Fitting a minibinder to an archaeal histidine kinase domain

A phenylalanine on one of the target's beta strands lays its flat, oily ring against the third helix of a 79-residue minibinder. The target is a signal transduction histidine kinase dimerisation/phosphoacceptor domain-containing protein from a Thermoplasmata archaeon. Every structure and outcome here is computed, so each is a model's forecast of binding and none is a measurement.

The target sequence: MRKVIAFEELSLMKQNLSSVENGEGIFILDSSGNIIFTNKKAQEMYSYFWKEEIKRRLGKKKVVINKGKKKITIYPILEGNEIKLFFGLVRDEEEIKKMENKIKNLHKRFEIFRENMSHYFFNPLVIAKGYLDLLMEGELDEKEKENVEKVKEAIGRIEKVVKNIVLEGKIKE

The starting binder: ELFSEEEKKKALEIGRILAGSVKNPEIREQFAEIFKELAEIGEPDLFAQIAALQVMAESEEQLRLALELARELIREYRQ

Backbone model:
């Protein structure tokens, strides 16, 4: 249960990180509401969201402001009961939704590829093993038998890798 | 562009305050170490990413995951 819960929370945290990398502006205010840090994206949006209305709403509770396609969320950062900073996020809903769809589609395509790998590899490998078995039914000298067994071992290693990709999503033996 | 000396001082103070907002003392100390290291690295986008991870965390479990991700991001940056 903890591993399952941790995986879901890890996925959520990765989604939050992706939001920051791809579309969210970050700004930090001191306790008086003055800007002390912005990232590149927030600098591009700077004049849009520095109004006295925002300063009047600052307090000990999270502030959410929706204007057009932008969502501004401001988190008060407290030490004890005292406000020390405000941490702000500016989110362009359309850009974030586009990025979420891209991530979802890539994940789906990877899952389909993983599920198809056994088909594209196991079928030819089964055929190859079949012909090796036919060779072993014939008259082979000891060197030829040894060579056939070495090929069967190599095929077995490939099959193990394919099974690990299908079952675990990892390229390993 | 990396932090100037003045920006590094500001990043250290911001990091101290962000870490200080964490109630669990073990997690608080670990974030304090991370933000100190981030200020020394001096990369503003990395600092902002990890700060956002911590601030958006809504539980102790999410804070622990944020620590794990932060350490991974620092490791990847240094390589």
């Amino acid at each position: 249960m903890r591993k399952v819960i941790a995986f879901e929370e890890l996925s959520l945290m990765k989604q939050n990180l992706s939001s920051v990398e791809n579309g969210e502006g970050i700004f930090i205010l001191d306790s008086s509401g003055n800007i002390i840090f912005t990232n590149k994206k927030a600098q591009e949006m700077y004049s849009y969201f520095w109004k006295e209305e925002i300063k009047r709403r600052l307090g000990k509770k999270k502030v959410v402001i929706n204007k057009g396609k932008k969502k501004i969320t401001i988190y008060p950062i407290l030490e004890g009961n005292e406000i020390k900073l405000f941490f702000g996020l500016v989110r362009d809903e359309e850009e974030i939704k586009k990025m979420e769809n891209k991530i979802k589609n890539l994940h789906k395509r990877f899952e389909i590829f993983r599920e198809n790998m056994s088909h594209y590899f196991f079928n030819p490998l089964v055929i190859a093993k079949g012909y090796l078995d036919l060779l072993m039914e014939g008259e082979l000298d000891e060197k030829e038998k040894e060579n056939v067994e070495k090929v069967k071992e190599a095929i077995g290693r490939i099959e193990k890798v394919v099974k690990n990709i299908v079952l675990e999503g990892k390229i390993k033996e | 562009e990396l932090f100037s000396e003045e920006e590094k001082k500001k990043a250290l103070e911001i990091g101290r305050i962000l870490a200080g907002s964490v109630k669990n003392p073990e997690i608080r100390e670990q974030f304090a170490e991370i933000f100190k290291e981030l200020a020394e690295i001096g990369e503003p986008d990395l600092f902002a990413q990890i700060a956002a991870l911590q601030v958006m965390a809504e539980s102790e479990e999410q804070l622990r995951l944020a620590l794990e991700l932060a350490r991974e991001l620092i490791r990847e940056y240094r390589q």

That phenylalanine is the target's F87, and the binder's A51, A52 and V55 rest against it. Binder helix 1 lies on the same group of strands, while helix 4 meets a target helix around M13 and L17. Each step mutates the current lead, the best design so far, and is compared with it. All mutations are in the binder.

What does K10→Y do in helix 1?

Result: a predicted loss. The lysine only grazes the target's I36, and with tyrosine the model cannot place the binder with confidence. A rigid ring may be harder to accommodate than a flexible chain, but without a reliable structure that is a guess. The starting design remains the lead.

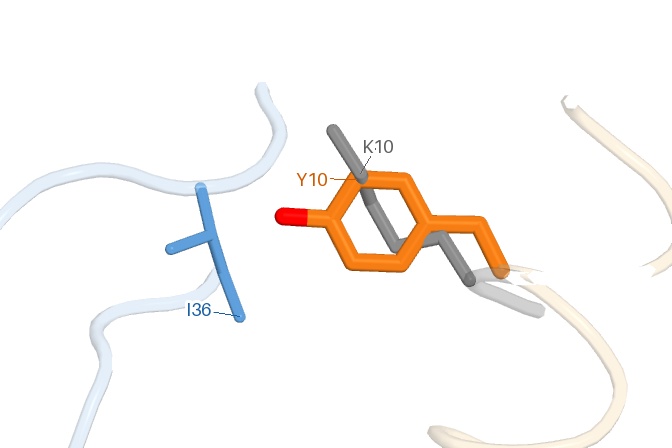
K10→Y near the target's I36, with the old side chain in gray, the new one in orange and target residues in blue. Throughout, dashed lines are the polar contacts of just the one model drawn; the text counts only contacts that most of the models share.

How does L18→I, further along helix 1, fare?

Result: predicted binding is about the same. Leucine sits against the target's I77, whereas isoleucine, which branches closer to the backbone, only brushes I77, L85 and F87. Elsewhere, the binder's A48 meets target I26. The changes may roughly cancel, and L18 stays.

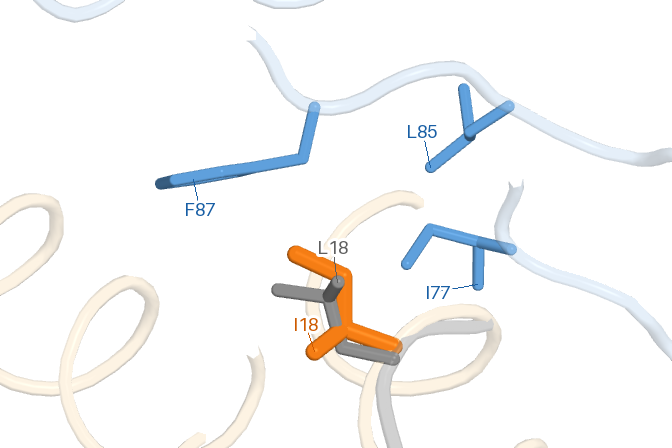
L18→I with the target's I77, L85 and F87.

What comes of Q62→E in helix 4?

Result: no clear change in predicted binding. Glutamine skims the target's E9 and M13, and the similarly sized but negative glutamate skims only M13. The binder's I14 picks up target L85. Position 62 seems too peripheral for the charge to matter much, and the mutation is dropped.

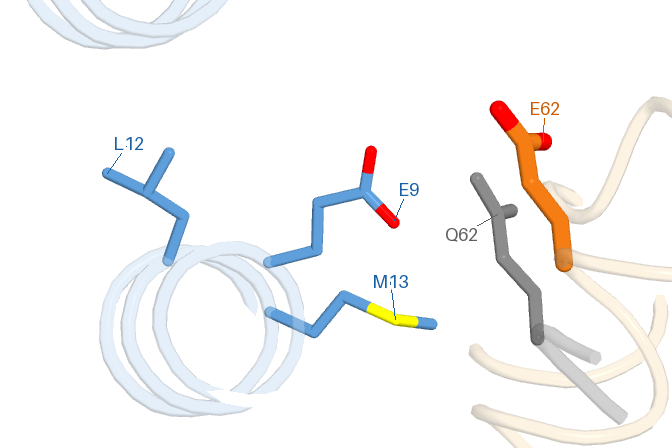
Q62→E with the target's E9, L12 and M13.

And A66→V, one turn along that helix?

Result: the model finds this design about as likely to bind as the current lead. Alanine has a faint contact with the target's M13, while the larger valine has no consistent partner, and the binder's L69 loses target L10. The added bulk evidently finds nothing to fill, so A66 stays.

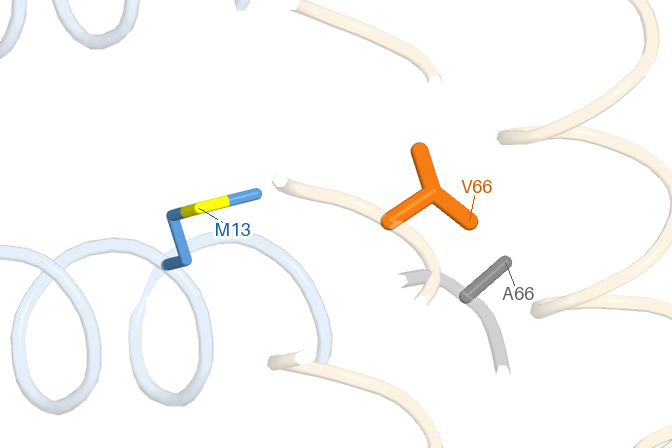
A66→V with the target's M13.

What happens with L53→M in helix 3 and L65→Y in helix 4 together?

Result: the pair is predicted to strengthen binding. Position 53 moves from the target's M13 to L17, and position 65 from the target's E9 to K14 and L17. Binder A48 gains target I26 and binder Q62 gains M13, while the binder's Q49, M56 and L69 each give up a contact.

Flexible methionine and a broad aromatic ring may suit the greasy face of this target helix better than the leucines do, though neither mutation can be credited alone. Both enter the current lead.

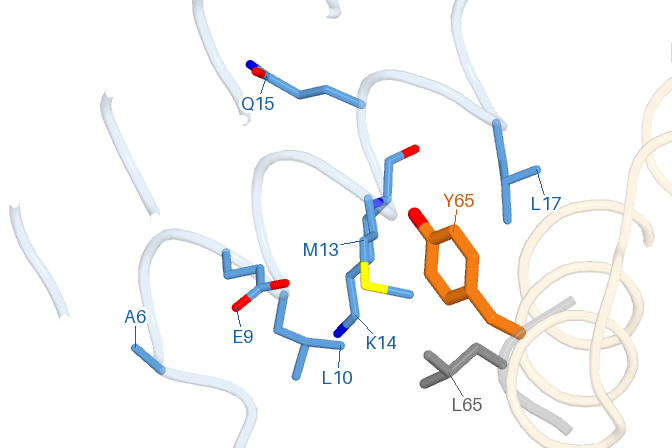
L65→Y with nearby target residues, including E9, L10, M13, K14 and L17.

What is the effect of A52→K in helix 3?

Result: a predicted gain. Alanine touches the target's V20 and F87. Lysine keeps F87, reaches L89 and forms a salt bridge with E24 in a target loop, although it also comes near the positive R91. Lysine is a hydrocarbon chain with a charged tip, which plausibly suits an oily patch with an acid at its edge.

The binder also settles into a different position, so the gain may not all be local. Its F47 meets target F37 and its E72 pairs with target K14, while its M56, Q62 and Y65 lose touch with target L89, M13 and K14, respectively. K52 is carried forward.

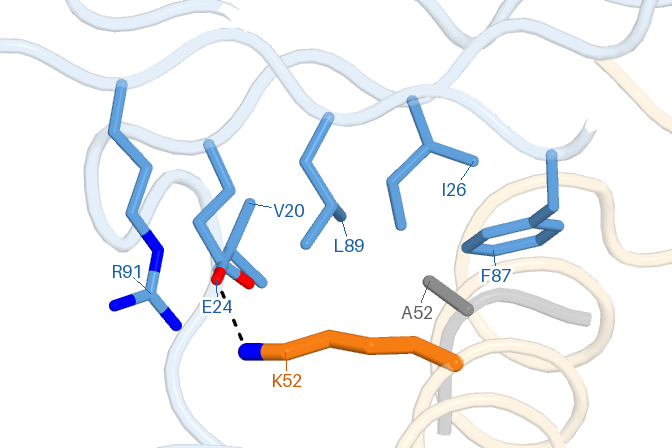
A52→K with the target's V20, E24, I26, F87, L89 and R91.

How do Q49→R and K52→I, both in helix 3, work out?

Result: this design is predicted to bind more weakly. Position 49 trades contact with the target's L17 for a salt bridge to E21. Isoleucine at 52 lies against the target's V20, I26, F87 and L89 but cannot pair with E24.

The binder moves again. Among other changes, its F3 and P44 leave target F37, its I14 leaves target I36, and its E61 approaches the like-charged target E9. The new contacts apparently fail to make up for this, but the blame cannot be divided between the mutations. Neither is kept.

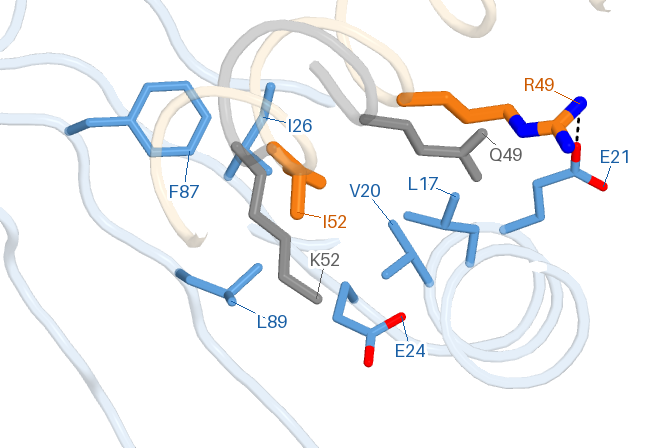
Q49→R and K52→I with the target's L17, V20, E21, E24, I26, F87 and L89.

What does D45→E do near the start of helix 3?

Result: it is predicted to improve binding. Aspartate sits close to the target's E21, where the negative charges should repel. Glutamate, one carbon longer, instead lies against the target's N39 and hydrogen bonds to it and to the backbone of K40. Since the charge is unchanged, the likely benefit is reach: the acid leaves a poor neighbour and finds hydrogen bond donors. The binder's E72 no longer rests against target K14, but E45 joins the current lead.

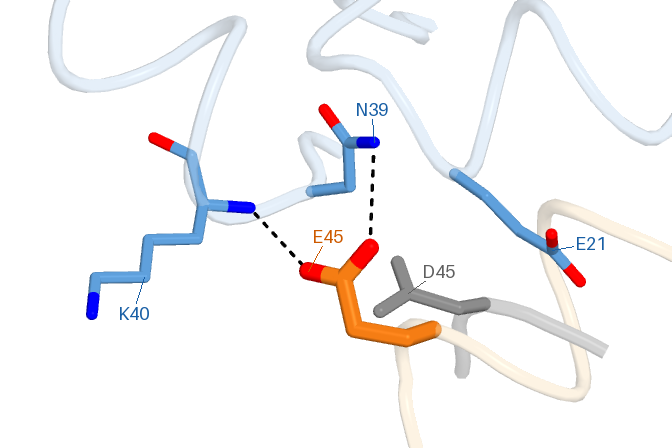
D45→E with the target's E21, N39 and K40.

What about I14→V in helix 1?

Result: a large predicted loss. Isoleucine spans the target's I28, I36 and L85. Valine, one carbon smaller, keeps I28 and L85 but falls short of I36, while the binder's L18 picks up L85. This hydrophobic patch seems to need the longer side chain, although so small a change in contacts hardly explains the size of the drop. I14 stays.

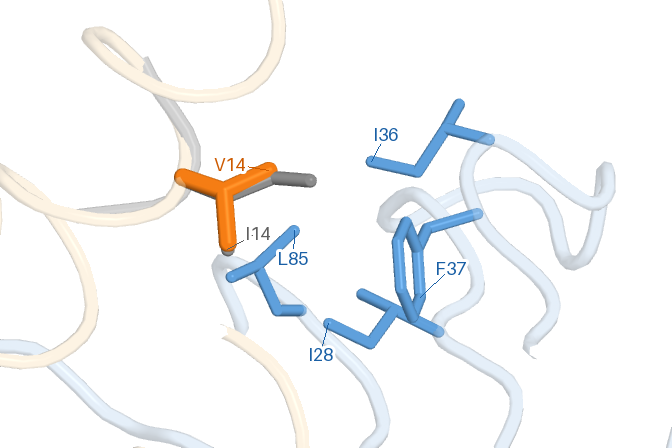
I14→V with the target's I28, I36, F37 and L85.

Where does K52→S in helix 3, combined with Y65→W in helix 4, take the design?

Result: by the model, it is far less likely to bind. Serine keeps only the target's F87, giving up I26, L89 and the salt bridge to E24. Tryptophan touches the target's L10 and M13, just as tyrosine does in the current lead. Binder F47 loses target F37, and binder M56 moves from target Y75 to L89.

The contacts make the short serine the more obvious suspect, but a cost from the bulkier tryptophan cannot be excluded. Both mutations are discarded.

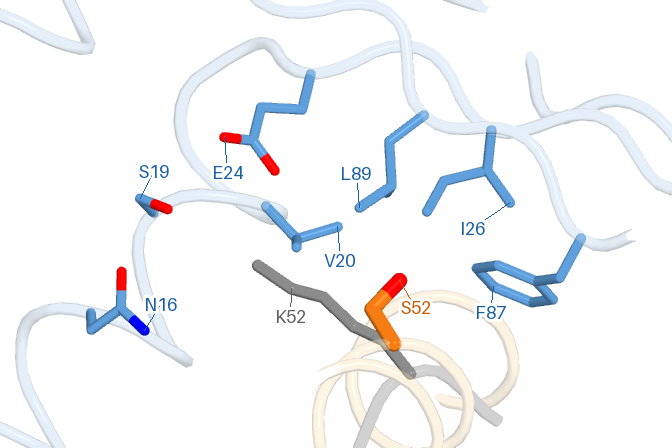
K52→S with nearby target residues, including E24, I26, F87 and L89.

How does A48→Q in helix 3 turn out?

Result: it is predicted to impair binding. Glutamine touches the same target residues as alanine, I26 and F37, but the binder's F3 and P44 lose F37 and its I14 loses target I36. A longer, polar side chain in this snug, oily spot probably props the surfaces apart. A48 remains.

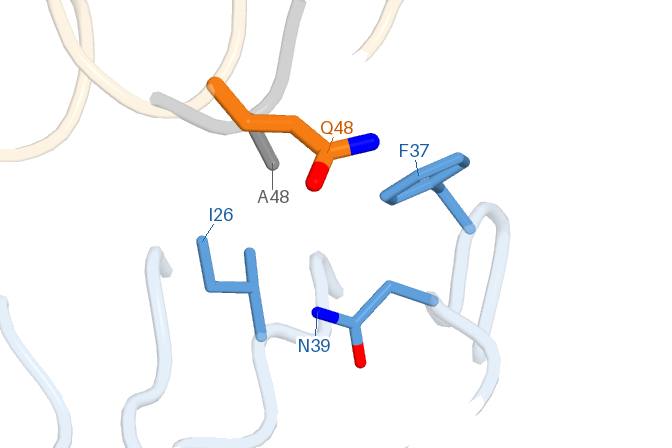
A48→Q with the target's I26, F37 and N39.

What happens with I14→T in helix 1?

Result: the model predicts weaker binding. Threonine holds the target's I28 but loses I36 and L85, and the binder's L18 again takes up L85. Like valine, threonine is shorter than isoleucine, which supports the idea that reach matters here. The contacts do not explain why the polar threonine costs less than valine. The current lead keeps I14.

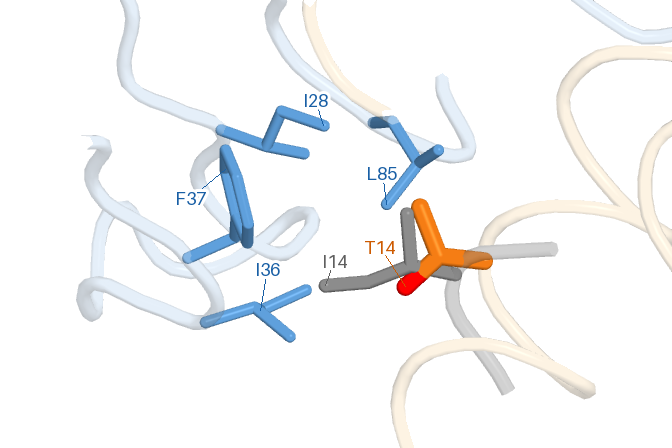
I14→T with the target's I28, I36, F37 and L85.

What does M56→D bring to helix 3?

Result: a predicted loss. Methionine lies against the target's Y75, whereas aspartate hydrogen bonds to Y75 and forms a salt bridge with R91. The binder's L18 and Y65 also gain target L85 and I5, respectively. That looks attractive, but a charged group must shed water to make such bonds, and they may not repay that cost plus the lost hydrophobic contact. M56 is retained.

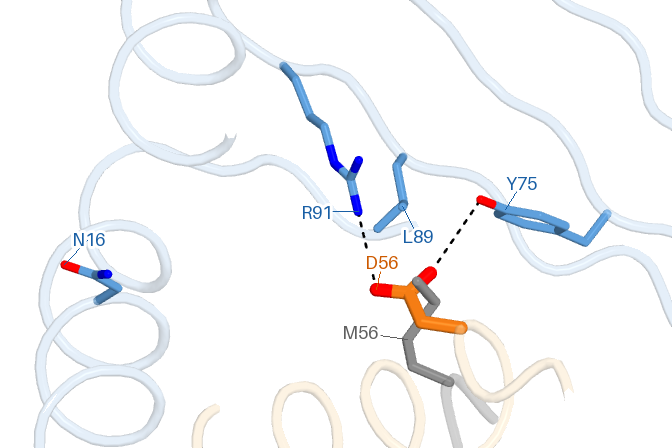
M56→D with the target's N16, Y75, L89 and R91.

How does the charge reversal E61→K in helix 4 fare?

Result: predicted binding holds about level. Glutamate has no lasting contact with the target, and lysine only grazes its E9. Opposite charges probably gain little from so loose an encounter, and the lead is unchanged.

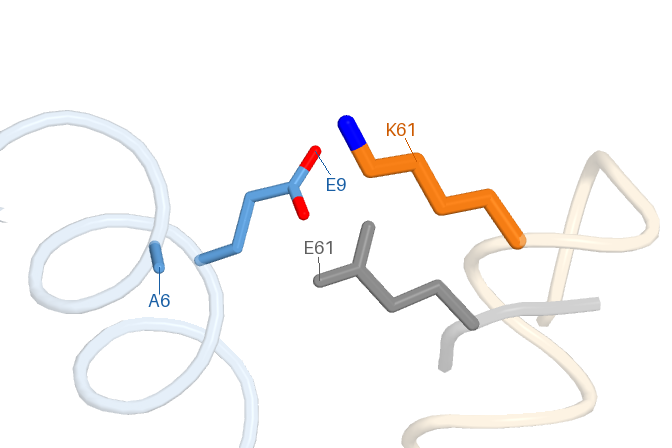
E61→K with the target's A6 and E9.

What comes of I17→A in helix 1 with Y65→F in helix 4?

Result: neither a clear gain nor a clear loss is predicted. Alanine keeps the target's L85 but loses K84. Phenylalanine retains tyrosine's contacts with target L10 and M13 and adds I5. The bulk at 17 and the hydroxyl at 65 may both be dispensable, or the mutations may offset each other. Neither is adopted.

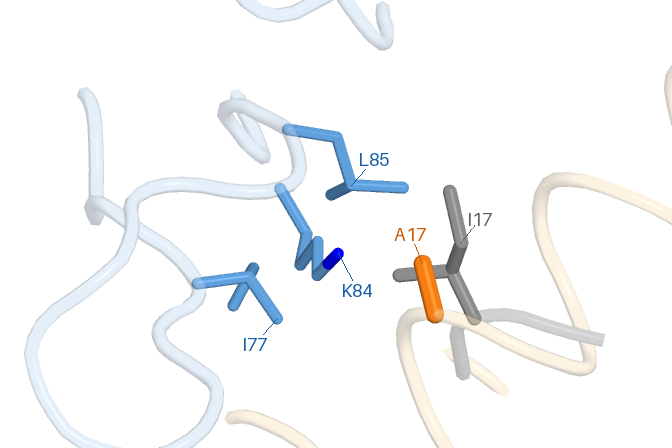
I17→A with the target's I77, K84 and L85.

The best design overall carries D45→E, A52→K, L53→M and L65→Y. It is predicted to bind far more tightly than the starting binder, and the model is confident in its interface.

The final binder: ELFSEEEKKKALEIGRILAGSVKNPEIREQFAEIFKELAEIGEPELFAQIAKMQVMAESEEQLRYALELARELIREYRQ

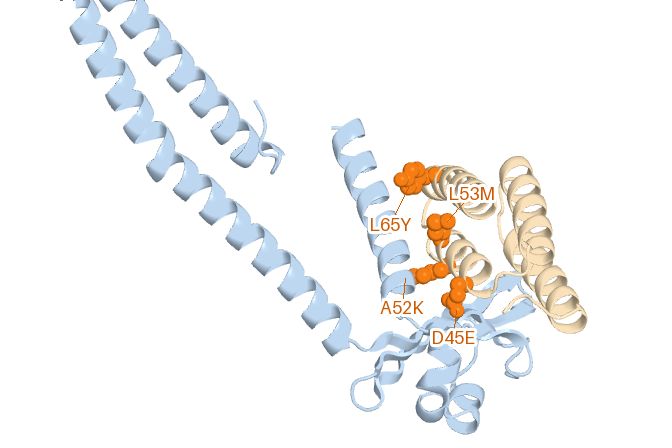
The whole final complex, with the target in pale blue, the binder in pale orange and side chains that differ from the start as orange spheres.

For this target, the predictions favor close hydrophobic cover of the strands. That means a full-length isoleucine at binder position 14 for the target's I28, I36 and L85, a small alanine at 48 against I26 and F37, and methionine at 56 against Y75. Around these, binder F3, P44 and F47 meet target F37, A51 and V55 cover F87, and L18 rests on I77. An aromatic ring at 65 lies on the target's L10 and M13, though its predicted benefit appears only jointly with methionine at 53.

Beside that oily surface, the predictions favor charged side chains long enough to find partners: lysine at binder position 52, crossing target F87 and L89 to E24, and glutamate at 45, reaching target N39 and the K40 backbone. They argue against shortening 14, putting glutamine at 48 or aspartate at 56 and, less certainly, tyrosine at 10. Both designs that give up K52 are predicted to bind more weakly, though each carries a second mutation. The swaps tried at the peripheral positions 61, 62 and 66 make little predicted difference.